# Holding on to a Greasy Helix: Binder Mutants Against a Bacteroidales Acyltransferase

The chemical problem here is a surface that is mostly grease with a polar rim. The target is an acyltransferase from Bacteroidales, and the sequence shown may be only one of its domains. Its helices offer Met5, Ile8, Ile9, Ile12, Tyr13, Phe16, Tyr20, Phe23 and Leu24. Next to them, a loop carries Phe34, the positive charge of Arg35, and exposed backbone. A binder has to cover the grease without wasting its own polar groups, and it has to satisfy the rim.

Everything that follows, structures and rankings alike, is computed; nobody has measured binding.

Target sequence: MIISMNRIIKLIYIYFKQIYMIFLKNHICGISIFRRFYNFKIMGTNNTIVVKSHLPINVSIVIYGDNHKLTIEENVVFKKGQIWFEDHDCEICIESGTTIEEAHLAVAENGTKILIGKDCMFSKGIHIATTDSHSIIDIESGNRTNPAQDIIIGNHVWLGYCANVNKGVSIGDNVVVAGHSVVTKSIPANSIVAGVSARIVKSNITWNRIRI

The starting binder is a small helical protein that lays two helices, the first and the third, against this surface.

Starting binder: SENEGRREAVAVNRAVLNFIQDEGLPFLKREIAKTKSGKLRAKKKRQYKQIKAQVKRVDAAINEFARSAEIRATFLRLMEHMPRLLKLIMEFLS

The two are predicted to dock like this:
Amino acid sequence: MIISMNRIIKLIYIYFKQIYMIFLKNHICGISIFRRFYNFKIMGTNNTIVVKSHLPINVSIVIYGDNHKLTIEENVVFKKGQIWFEDHDCEICIESGTTIEEAHLAVAENGTKILIGKDCMFSKGIHIATTDSHSIIDIESGNRTNPAQDIIIGNHVWLGYCANVNKGVSIGDNVVVAGHSVVTKSIPANSIVAGVSARIVKSNITWNRIRI
Amino acid sequence: SENEGRREAVAVNRAVLNFIQDEGLPFLKREIAKTKSGKLRAKKKRQYKQIKAQVKRVDAAINEFARSAEIRATFLRLMEHMPRLLKLIMEFLS
Repeated sequence: MIISMNRIIKLIYIYFKQIYMIFLKNHICGISIFRRFYNFKIMGTNNTIVVKSHLPINVSIVIYGDNHKLTIEENVVFKKGQIWFEDHDCEICIESGTTIEEAHLAVAENGTKILIGKDCMFSKGIHIATTDSHSIIDIESGNRTNPAQDIIIGNHVWLGYCANVNKGVSIGDNVVVAGHSVVTKSIPANSIVAGVSARIVKSNITWNRIRI
Repeated sequence: SENEGRREAVAVNRAVLNFIQDEGLPFLKREIAKTKSGKLRAKKKRQYKQIKAQVKRVDAAINEFARSAEIRATFLRLMEHMPRLLKLIMEFLS
């Protein structure tokens, strides 16, 4: 028995075969999968992952299901967190120049999406999910009341520490979400919101990365 | 980025191929030399020839992938050839 050589070759084979099958069944571009294999878990087919940014993208990507699309545009920074796809036909897009310290982005229930605009600034502990994961049922009708819904975040949006964005929310441009806020309703552009549930605190504002 | 991913994949595949050429192939030749049965030795010689041919195909696939504008297509061809090489070696050793 040639245990040492056979064991080495078998381990390399399993590693390369797993990578091959992921790339054969899906369209993956712009990711260094050999170095980051344990950061990726793709359990479906016909999923598209396109990462154009040359800046740090250090997130866990978990995909269950098929026909999902992840696009990360130029000059995006995503330092830590997780991107999660479940069910089918979901999308996450992060537009150019957006920086994220740490976030959990989750899409589930067929066809839902998270769209994040340009030049956003997200702090740590950010949670954005299109689904509640489970059913809330009206006792009288027997109908589910909480289906998943899209989330659309505009350009130049600042999400403070531990901000949470619920399903179905649209956030306008130049918005500031104060730390520890839970956004349950859409927010018009140029607003500051705070609280659980978040309320408009100030209007006709913008913000700047630079302390002037 | 696409270029960083390509450079990494080329480097990893070259390292594996170098290991096979520098350590693997000499090991397989020694195993042939140890084989007393003429019938089994002839089979292992045929397998060794197939493995050497596949090494050449993997080397060519690495070079094509390193230079081609068709990054996905050439990557998939490379990732088909390398596991096939490894499987041929596993069959030799089984």

In helix 1, Glu4 and Glu8 pair with target Arg35, while Val12, Val16, Phe19 and Phe27 run along the greasy helices. In helix 3, Phe75, Leu76, Met79, Met82, Pro83 and Leu86 do most of the covering. This design is the first incumbent. Each mutant carries two swaps, so the credit or blame is usually shared.

## E8Q and F27N

The first mutant makes two swaps in helix 1: E8Q near its start and F27N near its end. It ranks far lower, and the incumbent stays.

In the incumbent, Glu8 forms a salt bridge with target Arg35 and Phe27 lies against target Met5. In the mutant, the model settles on no reliable placement, so there are no new contacts to read. A likely reason is lost charge and lost grease: glutamine is neutral, and asparagine is small and polar where a ring sat on Met5. The pair can't tell us which swap matters more.

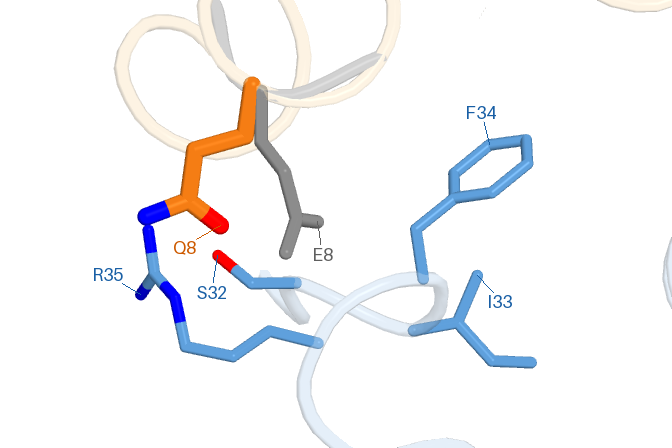
E8Q laid onto the earlier design's pose, with the old side chain in gray, the new one in orange and target residues Ser32, Ile33, Phe34 and Arg35 in blue. The close-ups each come from a single predicted structure, whose polar contacts are dashed; the description keeps to bonds found in a majority of the models.

## F75I and M82F

Now two helix 3 residues change, F75I and M82F. The predicted effect is strongly negative, and the incumbent is kept.

Phe75 sits against target Phe23 and Phe34, and Met82 against target Phe16. Both swaps keep the side chains hydrophobic, yet the predicted complex is no longer dependable. Perhaps isoleucine, which has no ring, is a poorer match for two phenylalanines, but M82F could equally be at fault.

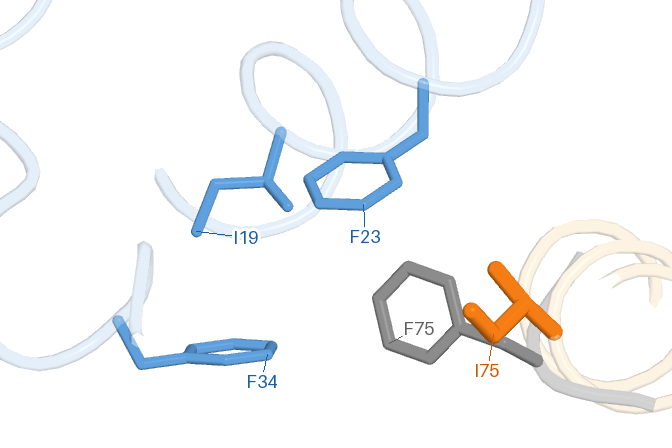
F75I laid onto the earlier design's pose, beside target residues Ile19, Phe23 and Phe34.

## F19V and P83E

This mutant trims helix 1 with F19V and puts a charge into helix 3 with P83E. It is predicted to bind much more weakly, so it is dropped.

Phe19 covers target Met5 and Ile8; Pro83 covers target Tyr13 and Phe16. Again the model offers no trustworthy arrangement of the mutant. Valine is smaller than phenylalanine, and glutamate brings a negative charge to an aromatic patch, so either swap could plausibly cost contact.

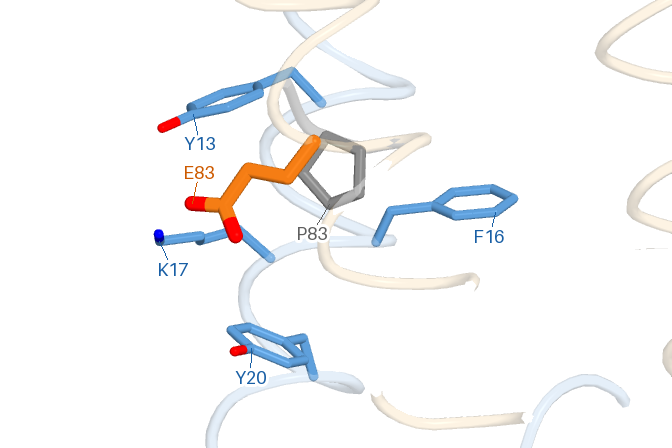
P83E laid onto the earlier design's pose, beside target residues Tyr13, Phe16, Lys17 and Tyr20.

## G24N and E31M

Here the swaps are G24N, late in helix 1, and E31M, at its far end. The mutant ranks lower, though not drastically, and the incumbent holds.

Gly24 only grazes target Met5, and Asn24 now rests against it. Glu31 has no lasting partner on the target, and Met31 gains just a glancing touch on Ile2. Meanwhile Val12, which isn't mutated, loses its contact with target Phe16. One reading is that a polar asparagine gains little from greasy Met5, but the contacts don't settle the matter.

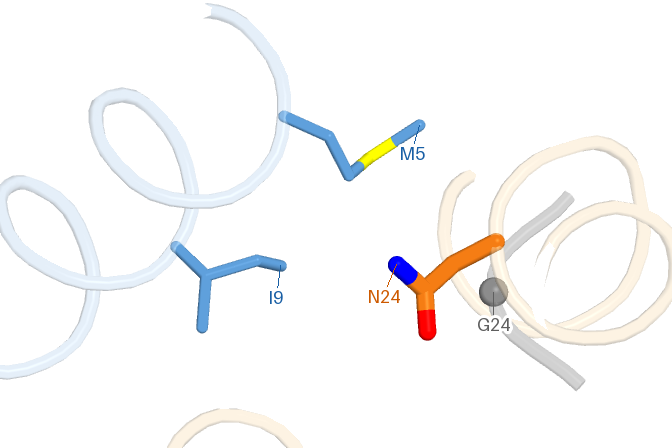
G24N beside target residues Met5 and Ile9.

## N13R and F27M

Both swaps fall in helix 1: N13R in its first half, and F27M at the position that faces target Met5. The mutant ranks far lower, and nothing carries forward.

Asn13 touches target Phe16 in the incumbent, and Phe27 touches Met5. With both changed, the prediction gives no firm pose. Methionine is still hydrophobic, so loss of grease alone is a weak explanation at position 27; the missing ring may matter, or the bulky positive charge of Arg13 may.

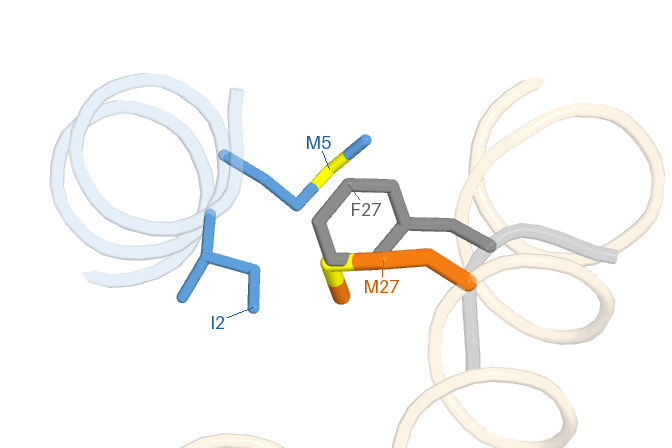
F27M beside target residues Ile2 and Met5.

## V10I and F27Y

Position 27 changes again, this time with F27Y, alongside V10I in the same helix. The predicted effect is positive, and this mutant becomes the incumbent.

Residue 10 has no steady contact with the target before or after, so any benefit from V10I would have to be indirect. Tyr27 still lies against target Met5, as Phe27 did. A reasonable inference is that tyrosine keeps the aromatic ring while its hydroxyl tolerates water at the edge of the site. The contact list alone, however, doesn't explain the gain.

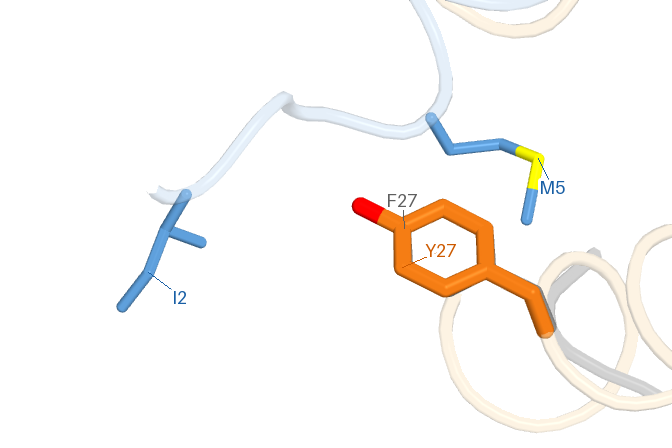
F27Y beside target residues Ile2 and Met5.

## P83L and K87E

Two neighbors on helix 3 change together, P83L and K87E. The mutant is predicted to bind more tightly, and it takes over as the incumbent.

Pro83 touches target Tyr13 and Phe16; Leu83 keeps both and adds Lys17 and Tyr20. Lys87 merely brushes Tyr13, whereas Glu87 packs there and hydrogen-bonds to it. Nearby, the binder's Glu80 also gains a hydrogen bond to target Tyr20. The likely reason is better coverage, since leucine offers a flexible hydrophobic side chain to a mostly aromatic patch. The two swaps arrive together, so their shares are unknown.

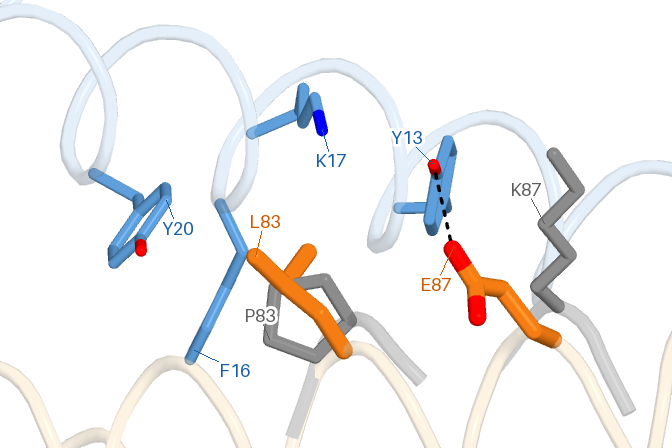
P83L and K87E beside target residues Tyr13, Phe16, Lys17 and Tyr20.

## E4T and L83N

The next mutant pairs E4T, at the start of helix 1, with L83N in helix 3. It ranks lower than the incumbent, which stays in place.

Glu4 has a salt bridge with target Arg35; Thr4 has no lasting contact at all. Leu83 spans Tyr13, Phe16, Lys17 and Tyr20, while Asn83 keeps only Tyr13 and Phe16. The binder's Ser1 also lets go of the target, losing its backbone hydrogen bonds to Gly30 and Ser53 and its contact with His54. Threonine has no charge to offer Arg35, which probably contributes, as may the shorter, polar Asn83.

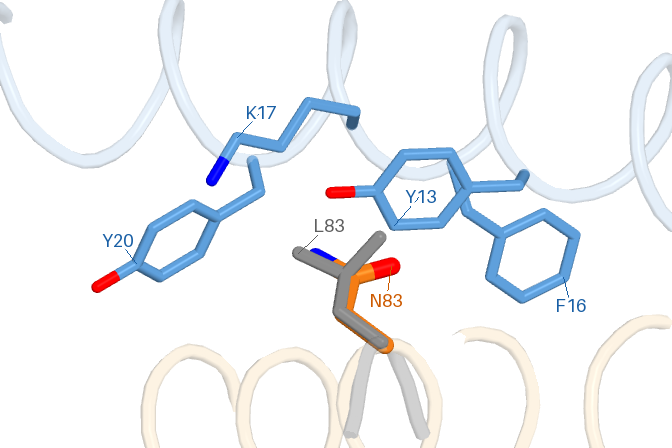
L83N beside target residues Tyr13, Phe16, Lys17 and Tyr20.

## F75W and L76F

Can larger rings fill the helix 3 patch better? F75W and L76F put the question, and the mutant ranks lower. The incumbent remains.

Phe75 covers target Phe23 and Phe34; Trp75 keeps Phe23, trades Phe34 for Ile19, and so leaves the loop side. Phe76 holds the same three neighbors as Leu76: Tyr20, Phe23 and Leu24. Elsewhere, Ser1 loses its backbone hydrogen bonds to Gly30 and Ser53, and Glu8 loses contact with Ser32. The added bulk may be hard to accommodate without disturbing the rim.

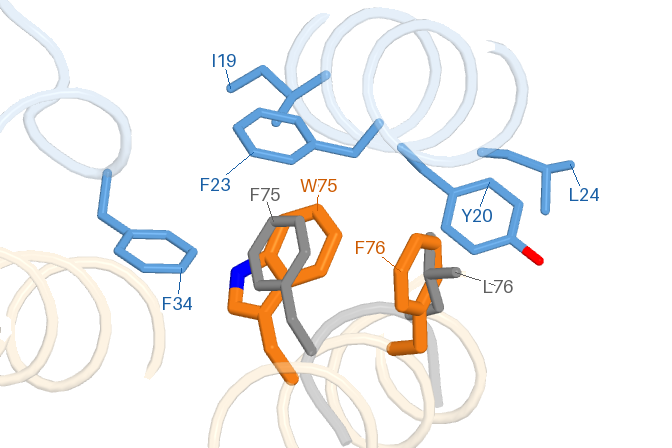
L76F and F75W beside target residues Ile19, Tyr20, Phe23, Leu24 and Phe34.

## A11G and G24V

Two small residues in helix 1 change, A11G and G24V. The ranking is essentially level, and the incumbent is retained.

Residue 11 has no steady target contact in either version. Val24 does better than Gly24 on paper, packing on Met5 and Ile9 where glycine only skims Met5. But Phe19 shifts its attention, giving up Met5 and gaining Ile12. The new hydrophobic contact may simply be offset by that exchange.

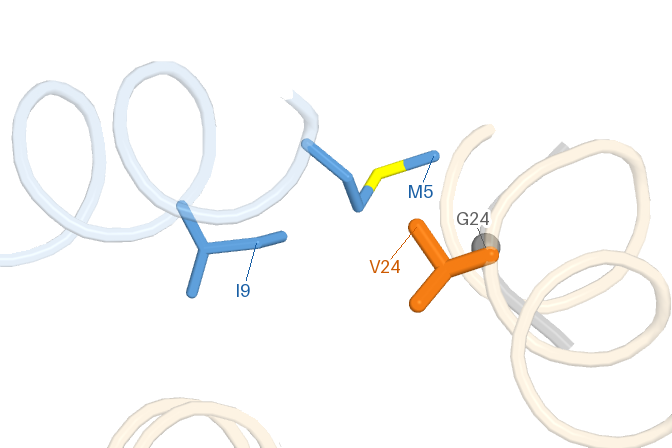
G24V beside target residues Met5 and Ile9.

## L76A and E87R

In helix 3, L76A removes bulk and E87R reverses a charge. This mutant is predicted to bind more weakly, so the incumbent stands.

Leu76 reaches target Tyr20, Phe23 and Leu24; Ala76 keeps only Phe23. Arg87 still packs on Tyr13 but no longer hydrogen-bonds to it. At the rim, Glu4 loses its salt bridge with Arg35, and Glu8 loses hydrogen bonds to the backbone of Phe34 and Arg35. Alanine's small side chain is a natural suspect, although E87R travels with it.

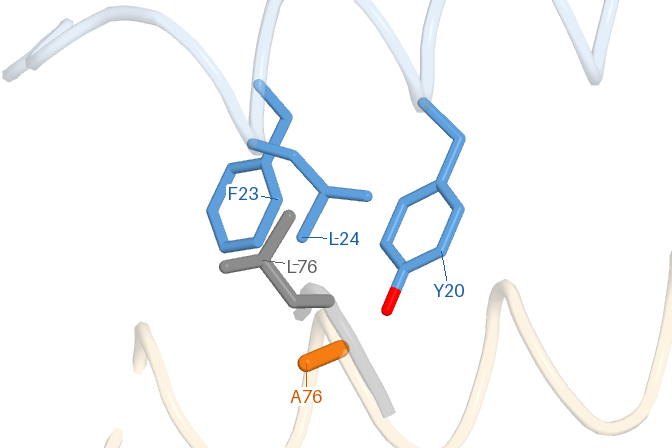
L76A beside target residues Tyr20, Phe23 and Leu24.

## E8L and M79W

E8L takes the charge from helix 1, and M79W enlarges a central residue of helix 3. The mutant ranks far lower and is set aside.

In the incumbent, Glu8 has a salt bridge with target Arg35 and hydrogen bonds to the backbone of Ile33, Phe34 and Arg35. Leu8 keeps only packing, on Phe34 and Arg35. Trp79 retains Phe16, Ile19 and Tyr20, gains a hydrogen bond to the backbone of Phe16, and loses Phe34. Ser1 drops its backbone hydrogen bonds too. The clearest probable cost is polar: leucine can't replace glutamate's charge or its hydrogen bonds.

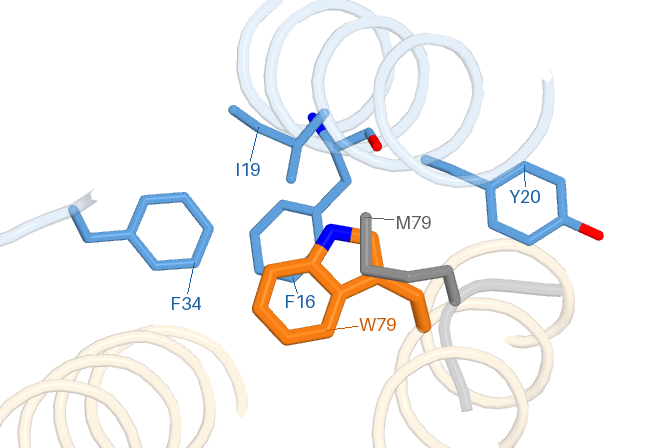
M79W beside target residues Phe16, Ile19, Tyr20 and Phe34.

## F75Y and L76A

L76A returns, now next to F75Y. The drop in rank is large, and the incumbent is unchanged.

Tyr75 keeps target Phe23 but loses Phe34. Ala76 this time keeps Tyr20 and loses Phe23 and Leu24. Ser1 comes away from Gly30, Ser53 and His54, while Arg72 picks up packing on Phe23. Less hydrophobic cover is the simplest inference, with alanine's small size the plainest source.

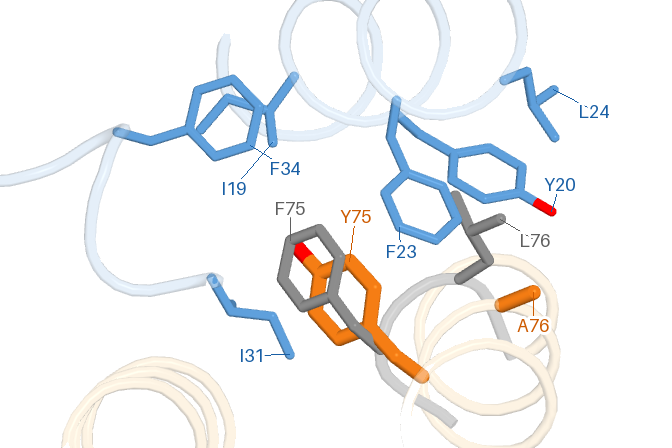
F75Y and L76A beside target residues Ile19, Tyr20, Phe23, Leu24, Ile31 and Phe34.

## G24V and E87R

Two swaps already seen in other company, G24V and E87R, now meet. The mutant ranks about level with the incumbent, which is kept.

Val24 packs on target Met5. Arg87 stays on Tyr13 without the hydrogen bond that Glu87 makes. Phe19 again exchanges Met5 for Ile12. Since E87R does little visible harm here, L76A looks the likelier culprit in their earlier pairing, provided the swaps act independently.

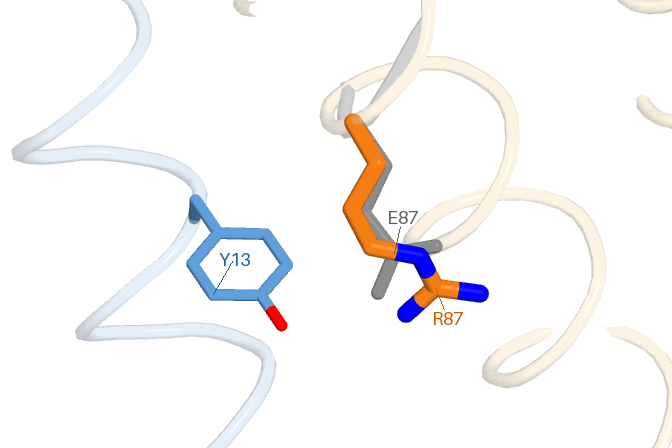
E87R beside target residue Tyr13.

## L76W and L86W

Two helix 3 leucines become tryptophans, L76W and L86W. The predicted effect is strongly negative, and the incumbent survives.

Trp76 keeps only target Leu24, losing Tyr20 and Phe23. Trp86 holds on to Ile9, Ile12 and Tyr13. The whole pose moves: Phe19 reaches Ile9 and Ile12, Tyr27 finds Asn6, and Ser1 loses its contacts at the rim. Tryptophan's size is the probable trouble, though the pair doesn't say at which position.

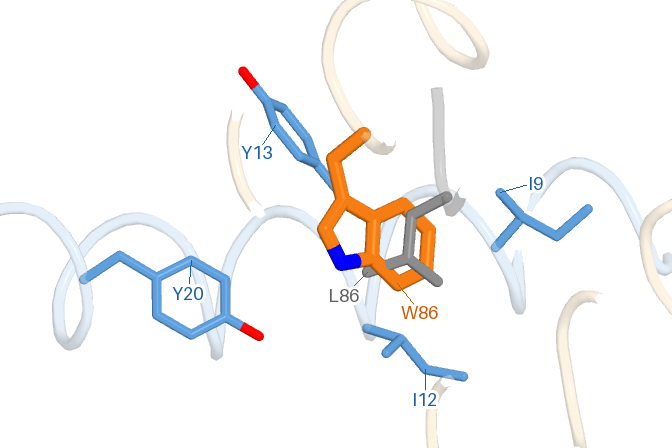
L86W beside target residues Ile9, Ile12, Tyr13 and Tyr20.

## V16R and L76K

This mutant puts a positive charge in each helix, with V16R and L76K. It is predicted to bind far more weakly, and the incumbent stays.

Arg16 still lies on target Ile12 and Phe16. Lys76 keeps Phe23 but loses Tyr20 and Leu24. Arg72 gains packing on Phe23 and a hydrogen bond to the backbone of Ile28, yet Glu4 loses its salt bridge with Arg35 and Ser1 its backbone hydrogen bonds. Burying charge against grease is generally costly, which fits both swaps.

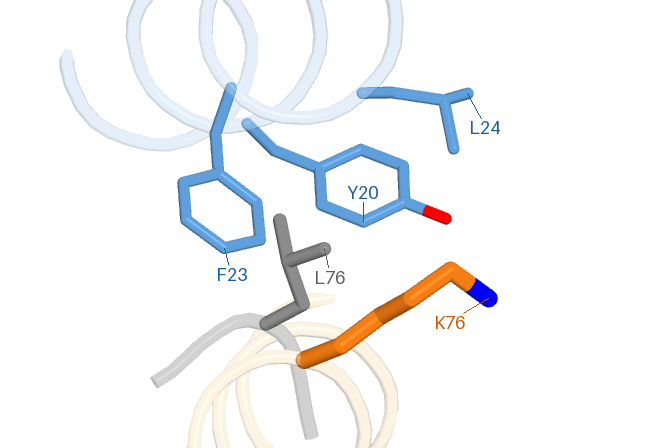
L76K beside target residues Tyr20, Phe23 and Leu24.

## E80L and I89R

Helix 3 trades a charge for grease with E80L, and grease for a charge with I89R. The ranking barely moves, and the incumbent is not replaced.

Leu80 still packs on target Tyr20 but gives up Glu80's hydrogen bond. Arg89 stays on Ile9 and adds a hydrogen bond to Asn6. Around them, Phe19 gains Ile9, while Asn13, Tyr27 and Met90 each lose a contact. Gains and losses may roughly cancel.

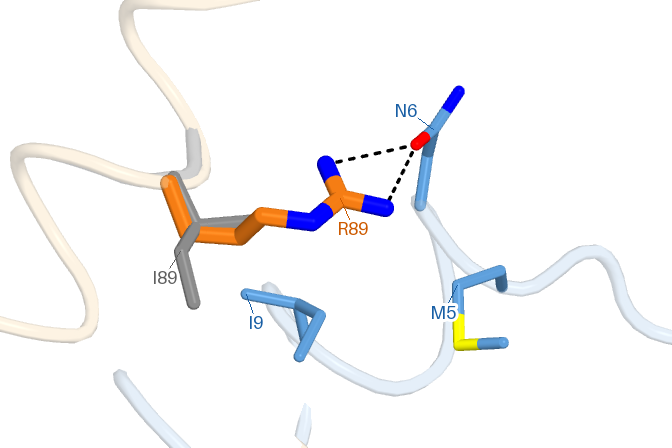
I89R beside target residues Met5, Asn6 and Ile9.

## The best design

The best design is therefore the incumbent carrying V10I, F27Y, P83L and K87E. It ranks far above the starting binder, and its interface is predicted with confidence.

Best binder: SENEGRREAIAVNRAVLNFIQDEGLPYLKREIAKTKSGKLRAKKKRQYKQIKAQVKRVDAAINEFARSAEIRATFLRLMEHMLRLLELIMEFLS

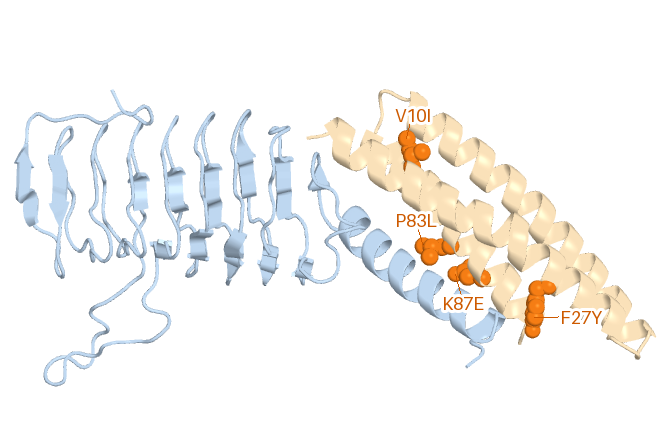
The whole final complex, with the target in pale blue, the binder in pale orange and the side chains that differ from the start as orange spheres.

## What this target wants from a binder

The predictions favor a hydrophobic center with a charged, hydrogen-bonding edge. In helix 3, position 76 is the most thoroughly tested: phenylalanine, alanine, tryptophan and lysine all appear in mutants that rank lower, so leucine is the choice to keep. At position 75, phenylalanine outlasts isoleucine, tryptophan and tyrosine, always with a second swap present. Position 83 favors leucine, within a winning pair; the mutants with glutamate or asparagine there fall behind.

Position 87 is more forgiving. Glutamate arrives with a gain and hydrogen-bonds to target Tyr13, but arginine can stand level. Positions 80 and 89 also tolerate a change of character, at least when changed together.

In helix 1, position 8 calls for glutamate, which serves Arg35 and the nearby backbone; glutamine and leucine both appear in mutants that fall far behind. Glu4 probably helps in the same way. Position 27 favors an aromatic side chain against Met5, with tyrosine in the best design, while valine at position 24 adds contact without improving the rank.

What to avoid, then, is charge or lost bulk at the greasy center, oversized rings at 75 and 76, and neutral replacements for Glu8. Because the swaps come in pairs, these remain leanings, and testing them one at a time would sharpen them.